# A nanobody against a DUF7793 domain-containing protein: one swap at a time

The target is a DUF7793 domain-containing protein from Polyangium.

Target sequence: MDSPQNPAHLDLTYEEDLLVVRLAGHYDLEVELCVQRARDAIEATYGYRLILLDARKIGTVTPEARKTMVTWSRGRKAPSAIAMFGANFSGMTLAKMVLSAVRVLSKRPMRFEFFETEAAARAWLGERREDLRKLVP

Starting nanobody, numbered sequentially from its first residue: QVQLVETGGGLVQAGGSLRLSCATSGFDSSKYDMGWYRQAPGKERELVASIFLFNTKIYADSVKGRFTISRDNAKNTISLEMNSLKPDDTAVYYCNILDIDYPPDSNWGQGTQVTVSS

Here is the predicted structure of the unmutated complex.
């Protein structure tokens, strides 16, 4: 299977205002920079970020990617909701630590939640979409 | 001042093809991520394709496999090749910068109408 534009089997798709990120392998700096550009694109378009993360096949998250994610987040003013599904316990614990640090260091509205299934994650994001739309001008 | 001029729209039958062009001026488009949007009557403007620095491309699921975004930095143009067009693709199409420091509301061109008849 050819994926010449995406590192580590990264798959990015827009579903209207929803950015769908499907992860495989290591989440390194190159992957993070690609996801950042996609997050910037939906923010520029809709004024908020609504994100579904498929973490069923995620590998390690590198220190460089974590640091860069924090740096990117400090410069952002748009509200966001992030749902991750399919991570194992260790991956979920690491993601929760990173996303909690991002939320504390940024003063913008940011919600995140973890799910076992894609369906549960999508249902939660549907509810958060309405909250986010009320926060944009 | 930033200017974006969309051309290439028209009336086509379902299953047909069109190639849209976006002429950019007033900025160096090679330094920015760029996108194509569409807005159908009564709907919000939707991002349908983006082309990032180093040629990474992302599409809406509704057009993936049918539309191709490309850029020619020497000519300051962004293109959208649309194949297998459907009536649901009927909309005014716009290009714009994908950068939060250049809010799109100040830059929209006139757009180009695409109408796909069944």
């Amino acid at each position: 299977m050819d994926s010449p534009q995406n590192p580590a089997h990264l798959d990015l798709t827009y579903e209207e205002d929803l950015l769908v990120v499907r992860l495989a392998g290591h989440y390194d700096l190159e992957v993070e920079l690609c996801v950042q550009r996609a997050r910037d694109a939906i923010e520029a378009t809709y004024g908020y970020r609504l994100i579904l993360l498929d973490a069923r096949k995620i590998g390690t998250v590198t220190p460089e990617a974590r640091k860069t994610m924090v740096t990117w987040s400090r410069g952002r003013k748009a509200p966001s909701a992030i749902a991750m599904f399919g991570a194992n316990f260790s991956g979920m614990t690491l993601a929760k630590m990173v996303l909690s640090a991002v939320r504390v260091l940024s003063k913008r509205p940011m919600r995140f939640e973890f799910f076992e299934t894609e369906a549960a994650a999508r249902a939660w994001l549907g509810e958060r979409r309405e909250d986010l739309r009320k926060l944009v001008p | 001042q930033v200017q974006l001029v969309e051309t290439g729209g028209g009336l086509v039958q379902a299953g047909g093809s069109l190639r849209l062009s976006c002429a950019t001026s007033g900025f160096d488009s090679s330094k920015y991520d760029m996108g194509w949007y569409r807005q159908a009557p009564g709907k919000e403007r939707e991002l349908v394709a983006s082309i990032f620095l180093f040629n990474t491309k992302i599409y809406a699921d509704s057009v993936k496999g049918r539309f191709t975004i490309s850029r020619d930095n020497a000519k300051n143009t962004i293109s959208l090749e649309m194949n297998s067009l459907k009536p649901d693709d009927t909309a005014v199409y716009y290009c714009n910068i994908l950068d939060i420091d250049y809010p799109p509301d100040s830059n929209w061109g006139q757009g180009t109408q695409v109408t796909v008849s069944s």

Everything that follows is computed, structures and outcomes alike: each verdict comes from a structure prediction model's own score for the interface, and no assay was run.

## S50D

We began in CDR2, the nanobody's second binding loop, at Ser50. In the starting design, our first working design, its small side chain rested against the target's Tyr14, on a strand, and hydrogen-bonded to it. The swap put aspartate there, only a little larger but negatively charged.

Predicted binding was greatly reduced, and the starting design stayed in place. The model no longer settled on a placement for the nanobody, so there were no new contacts to read. A likely reason is the added charge, set against an aromatic ring where a small neutral group had been.

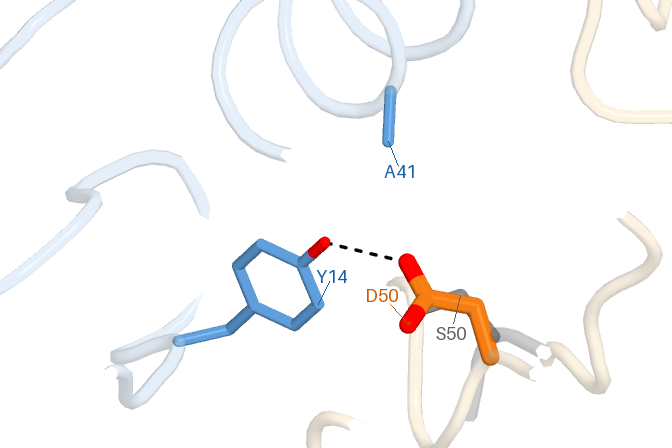
Close-up of S50D near the target's Tyr14 and Ala41, with the old side chain in gray, the new one in orange and the target's residues in blue. Here and below, any dashes link polar atoms that lie close in one sampled model; the text follows the consensus of the predictions, so the two can differ.

## L53S + T56S

The next variant changed two CDR2 residues together. Leu53 lay against the target's Arg37, on a helix, using the greasy part of its side chain. Thr56 sat at the margin, only just reaching Gln5 and Asn6 in a target loop. Both became serine.

This variant was predicted to bind far more weakly, and the working design did not change. Again the model gave no dependable placement. L53S removes a hydrophobic side chain from the interface, which may well have hurt, but the two swaps came together and the loss can't be pinned on either.

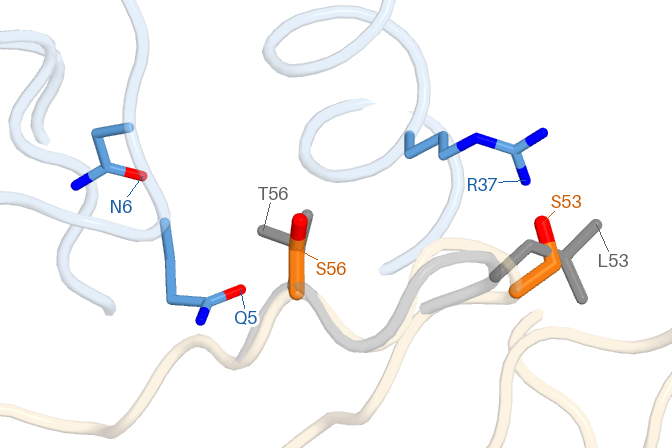
Close-up of L53S + T56S, laid onto the earlier design's pose, with the target's Gln5, Asn6 and Arg37.

## I58V

Ile58, also in CDR2, packed against a run of strand residues on the target, Leu12, Thr13 and Tyr14, and reached across to Ala38 on the helix. Valine is the same kind of side chain, branched and hydrophobic, but one carbon shorter. Does that lost carbon matter?

Predicted affinity rose, a plain improvement, and I58V was carried forward into the working design. Val58 kept Leu12, Thr13 and Tyr14 and let go of Ala38. Elsewhere, the nanobody's Asp33 now packed against Arg37 as well as forming a salt bridge with it. The likely reading is that the slightly smaller side chain fits this strand better while staying hydrophobic.

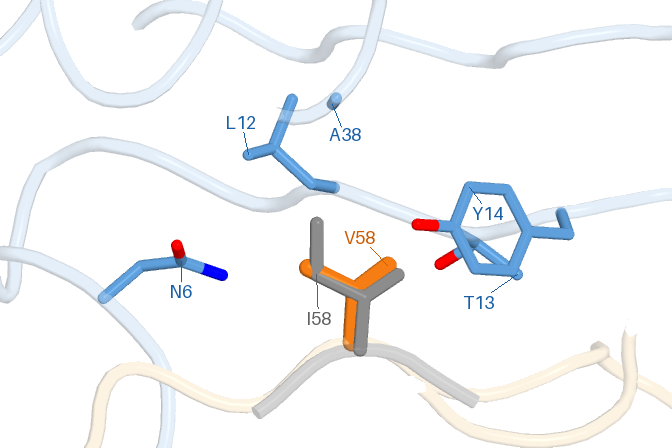
Close-up of I58V beside the target's Asn6, Leu12, Thr13, Tyr14 and Ala38.

## I100Y

From there we moved to CDR3, the third loop. In the working design, Ile100 packed against three residues of a target helix, Asp40, Glu43 and Ala44, and against Arg76 in a nearby loop. Tyrosine brings a ring and a hydroxyl, and tyrosines are common in antibody binding loops.

Predicted binding was greatly reduced, so Ile100 stayed. No reliable arrangement of the two proteins came back. The probable trouble is size: the ring is much bulkier than isoleucine, and the pocket formed by these residues may have no room for it.

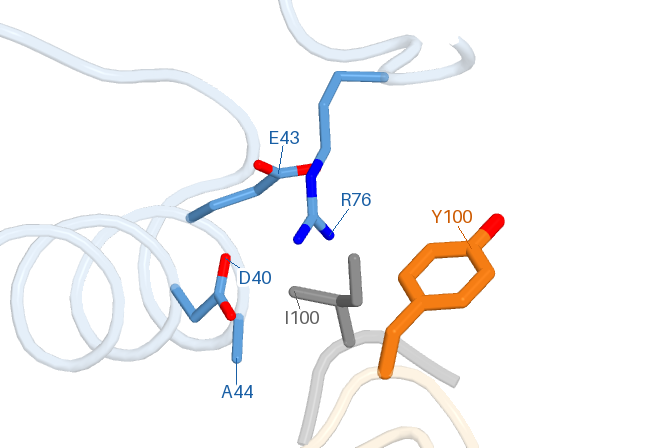
Close-up of I100Y, laid onto the earlier design's pose, with the target's Asp40, Glu43, Ala44 and Arg76.

## D33G

Asp33 is in CDR1, the first loop. It held the target's Arg37 by a salt bridge, negative against positive, and packed against it too. Glycine has no side chain beyond a hydrogen, so this swap tests what that contact is worth.

The variant was predicted to bind far more weakly, and Asp33 was kept. The modelled complex lost its definite placement. The simplest inference is that Arg37 was left without its charge partner, and glycine has nothing to offer in exchange.

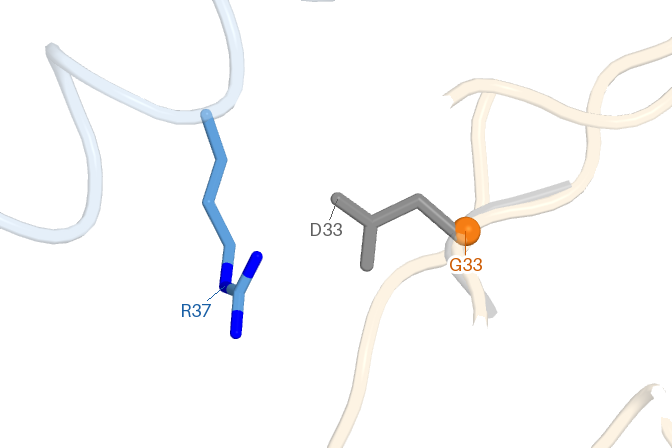
Close-up of D33G, laid onto the earlier design's pose, with the target's Arg37.

## Y59G + L98F

Here is a pair from two different loops. Tyr59, in CDR2, met the target's Tyr14 through a hydrogen bond between the two backbones, not through its ring. Leu98, in CDR3, packed on Ala41 of the target's helix. The first became glycine, the second phenylalanine.

Predicted affinity fell steeply, and the working design was left as it stood. The model could not place this variant with any confidence. Glycine still has a backbone that could in principle make the same bond, so the contacts alone don't explain the loss. Phenylalanine's extra bulk against Ala41 is one possible cause, but nothing here separates the two swaps.

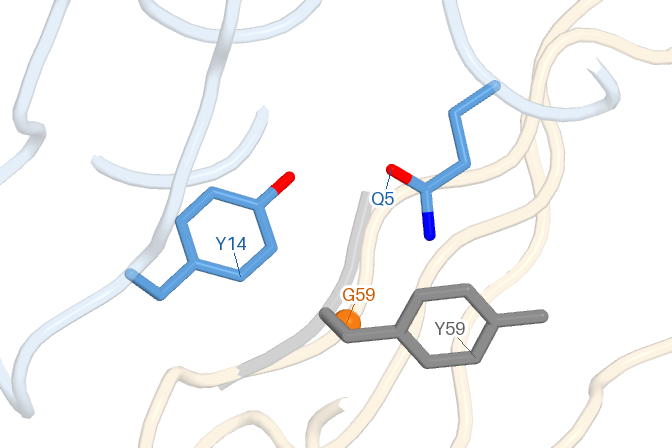
Close-up of Y59G, laid onto the earlier design's pose, with the target's Gln5 and Tyr14.

## F52Y + K57N

Back in CDR2, Phe52 packed against the target's Arg37 and Ala38, side by side on the helix. Lys57 only grazed Pro4 and Asn6 in the loop. Tyrosine at 52 keeps the ring and adds a hydroxyl; asparagine at 57 is shorter than lysine and gives up the positive charge.

The result was a large drop in predicted binding, and neither swap was kept. The pose became uncertain, leaving no new contacts to compare. The added hydroxyl may sit poorly in a hydrophobic spot, though the change at Lys57 could equally have contributed.

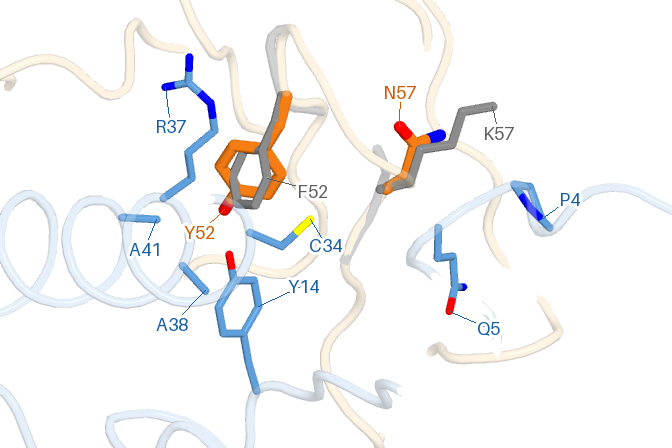
Close-up of F52Y + K57N, laid onto the earlier design's pose, with target residues including Pro4, Tyr14, Arg37, Ala38 and Ala41.

## S50P + I100W

This variant returned to two positions we had already visited. Ser50 still held Tyr14 by packing and a hydrogen bond, and Ile100 still packed against Asp40, Glu43, Ala44 and Arg76. Proline went in at 50 and tryptophan, the largest side chain of all, at 100.

It was predicted to bind far more weakly, and the working design carried on unchanged. Once more the model found no settled placement. Proline lacks serine's hydroxyl, and tryptophan is bulkier still than the tyrosine tried at 100, so either swap could plausibly do harm. Together, they can't be told apart.

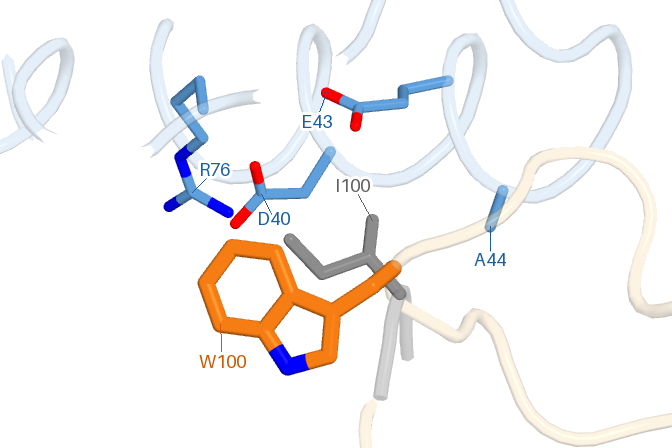
Close-up of I100W, laid onto the earlier design's pose, with the target's Asp40, Glu43, Ala44 and Arg76.

## L98M

Leu98, packed on the target's Ala41, came up again, this time alone. Methionine is similar in size and also hydrophobic, but unbranched and more flexible. On paper this is a gentle swap.

Predicted binding was greatly reduced all the same, and Leu98 stayed. This time the model did show a contact: Met98 packed on Ala41, just as leucine had. So the listed contacts don't explain the result. Methionine's flexibility might be part of it, but that is a guess.

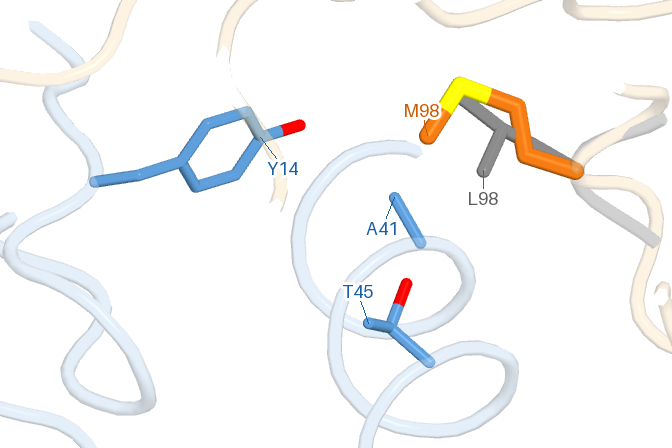
Close-up of L98M beside the target's Tyr14, Ala41 and Thr45.

## F52L + Y102R

Position 52 returned as well, with a different partner. Phe52 was packing on Arg37 and Ala38. Tyr102, in CDR3, had no lasting contact with the target. Leucine replaced the ring at 52, and arginine replaced the tyrosine at 102.

Predicted affinity rose, a plain gain, and both swaps joined the working design. Leu52 kept the same two neighbors, Arg37 and Ala38, while Arg102 still had no steady contact. Nearby, the nanobody's Phe54 now packed against Leu33 and Arg37, and its Leu47 lost its touch on Ala41. Perhaps the smaller leucine made room for Phe54, but the two swaps were never tried apart, so the credit stays shared.

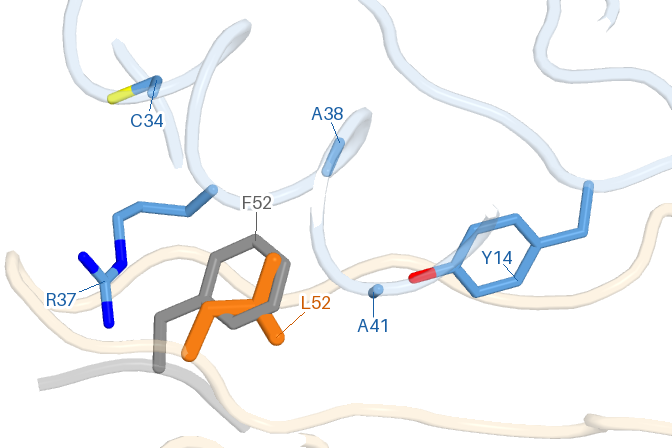
Close-up of F52L beside the target's Tyr14, Cys34, Arg37, Ala38 and Ala41.

## S50Y

Ser50 was still against Tyr14, hydrogen-bonded and packed. Tyrosine can also hydrogen-bond, and it could lay a ring beside the target's own. It is also far larger than serine.

The variant was predicted to bind far more weakly, and serine was retained. The model lost its grip on how the partners fit together. Bulk is the likely reason: a hydroxyl alone doesn't seem to be enough if it comes on a large side chain.

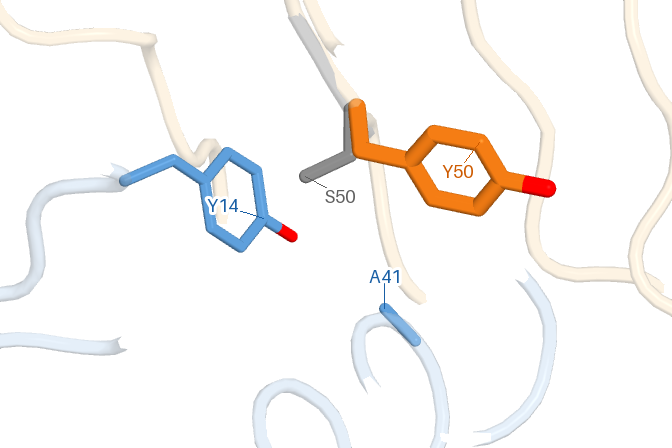
Close-up of S50Y, laid onto the earlier design's pose, with the target's Tyr14 and Ala41.

## D99E

Asp99, in CDR3, came only marginally near the target's Ala44. Glutamate has the same charge and one more carbon. With so little contact at stake, how much could it matter?

Predicted binding fell by a large margin, and Asp99 was kept. No trustworthy pose emerged. The faint contact with Ala44 doesn't account for so big a loss. Since the charge is the same, the extra length is the obvious difference, but how it acts is unclear.

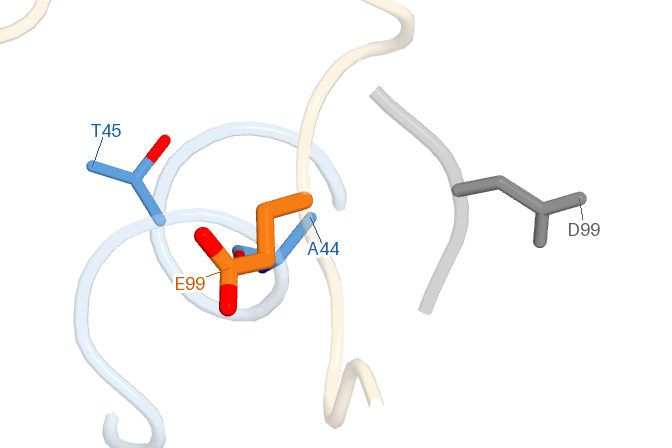
Close-up of D99E, laid onto the earlier design's pose, with the target's Ala44 and Thr45.

## I100V

At position 100, isoleucine was still packing on Asp40, Glu43, Ala44 and Arg76. Valine trims it by one carbon and keeps it branched and hydrophobic.

Predicted binding was improved, plainly so, and I100V entered the working design. Val100 held on to Asp40, Glu43 and Ala44 and gave up Arg76. Set beside the tyrosine and tryptophan variants, this suggests that a compact hydrophobic side chain suits the spot, even at the cost of a contact.

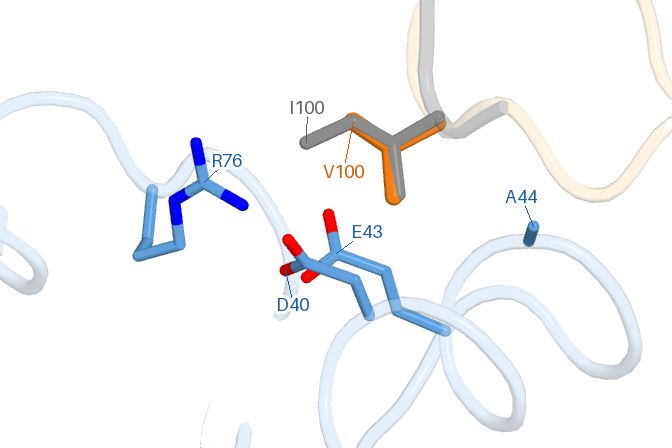
Close-up of I100V beside the target's Asp40, Glu43, Ala44 and Arg76.

## F54D + N55G

In the working design, Phe54 in CDR2 packed against the target's Leu33 and Arg37, and its neighbor Asn55 packed on Pro4. This variant put aspartate at 54 and glycine at 55.

It was predicted to bind far more weakly, and both original residues stayed. The model offered no firm placement. Aspartate might have been drawn to Arg37 by charge, but it gives up the hydrophobic surface that met Leu33, a plausible cost. Losing Asn55's side chain may have added to it.

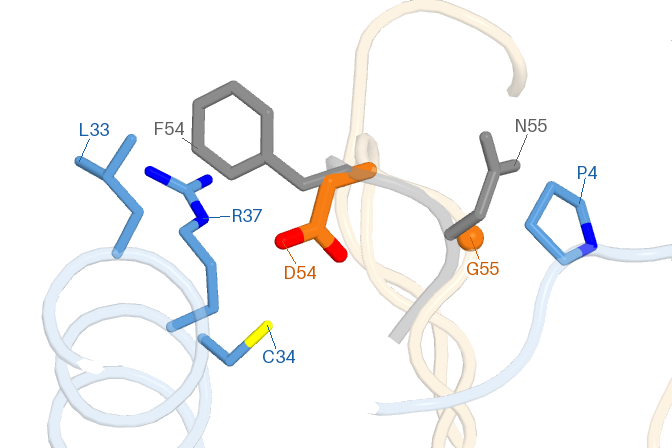
Close-up of F54D + N55G, laid onto the earlier design's pose, with the target's Pro4, Leu33, Cys34 and Arg37.

## D105R

Asp105, in CDR3, had no steady contact with the target. Arginine reverses its charge and is much longer.

Predicted binding was essentially unchanged, so the swap was not carried forward. Arg105 found no steady contact either. That fits a position lying away from the interface, where even a change of charge has little to act on.

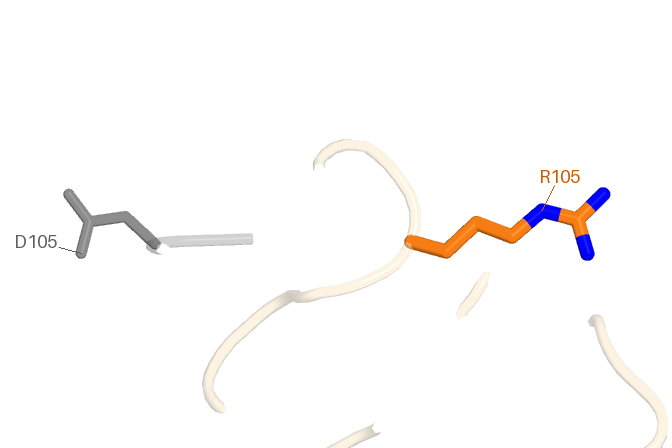
Close-up of D105R, with the old binder laid onto the new pose and no target residue close enough to be drawn.

## F54D + T56S

Phe54, on Leu33 and Arg37, was swapped for aspartate again, now alongside Thr56, which brushed Asn6, Leu12 and Cys34 and became serine.

Predicted affinity fell sharply, and the working design held. The pose was again unresolved. F54D has now appeared with two different partners and a large loss each time, which points toward the missing hydrophobic ring without proving it.

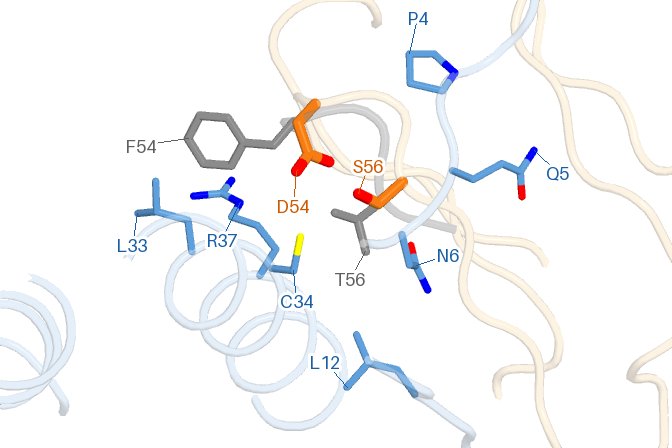
Close-up of F54D + T56S, laid onto the earlier design's pose, with target residues including Pro4, Asn6, Leu12, Leu33 and Arg37.

## The design we ended with

The best design overall was the one that reached us through I100V. It carries I58V, F52L, Y102R and I100V, and is predicted to bind far more tightly than the starting nanobody.

Final sequence: QVQLVETGGGLVQAGGSLRLSCATSGFDSSKYDMGWYRQAPGKERELVASILLFNTKVYADSVKGRFTISRDNAKNTISLEMNSLKPDDTAVYYCNILDVDRPPDSNWGQGTQVTVSS

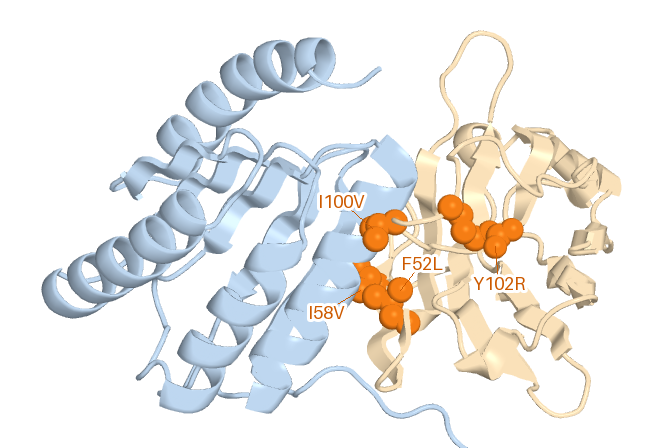
The whole final complex, with the target in pale blue, the binder in pale orange and the side chains that differ from the start as orange spheres.

## What this target wants from a binder

The predictions favor a compact, mostly hydrophobic surface with a few well-placed polar contacts. Against the target's strand, at Leu12, Thr13 and Tyr14, they favor valine at 58, and a small, neutral serine at 50 beside Tyr14. Aspartate and tyrosine each failed there alone, and proline failed in company.

Around the helix, they favor aspartate at 33 to pair with Arg37, and leucine at 98 on Ala41, where even methionine did badly. At 100, next to Asp40, Glu43 and Ala44, they favor valine over isoleucine and disfavor large rings. Leucine at 52 looks good beside Arg37 and Ala38, and a hydrophobic residue looks wise at 53 and 54, but those swaps were only tested in pairs.

What to avoid, then, is bulk at 50 and 100, added charge at 50, and the loss of the acid at 33. Position 99 is best left as aspartate, for reasons the contacts don't reveal, while 105 appears free to vary.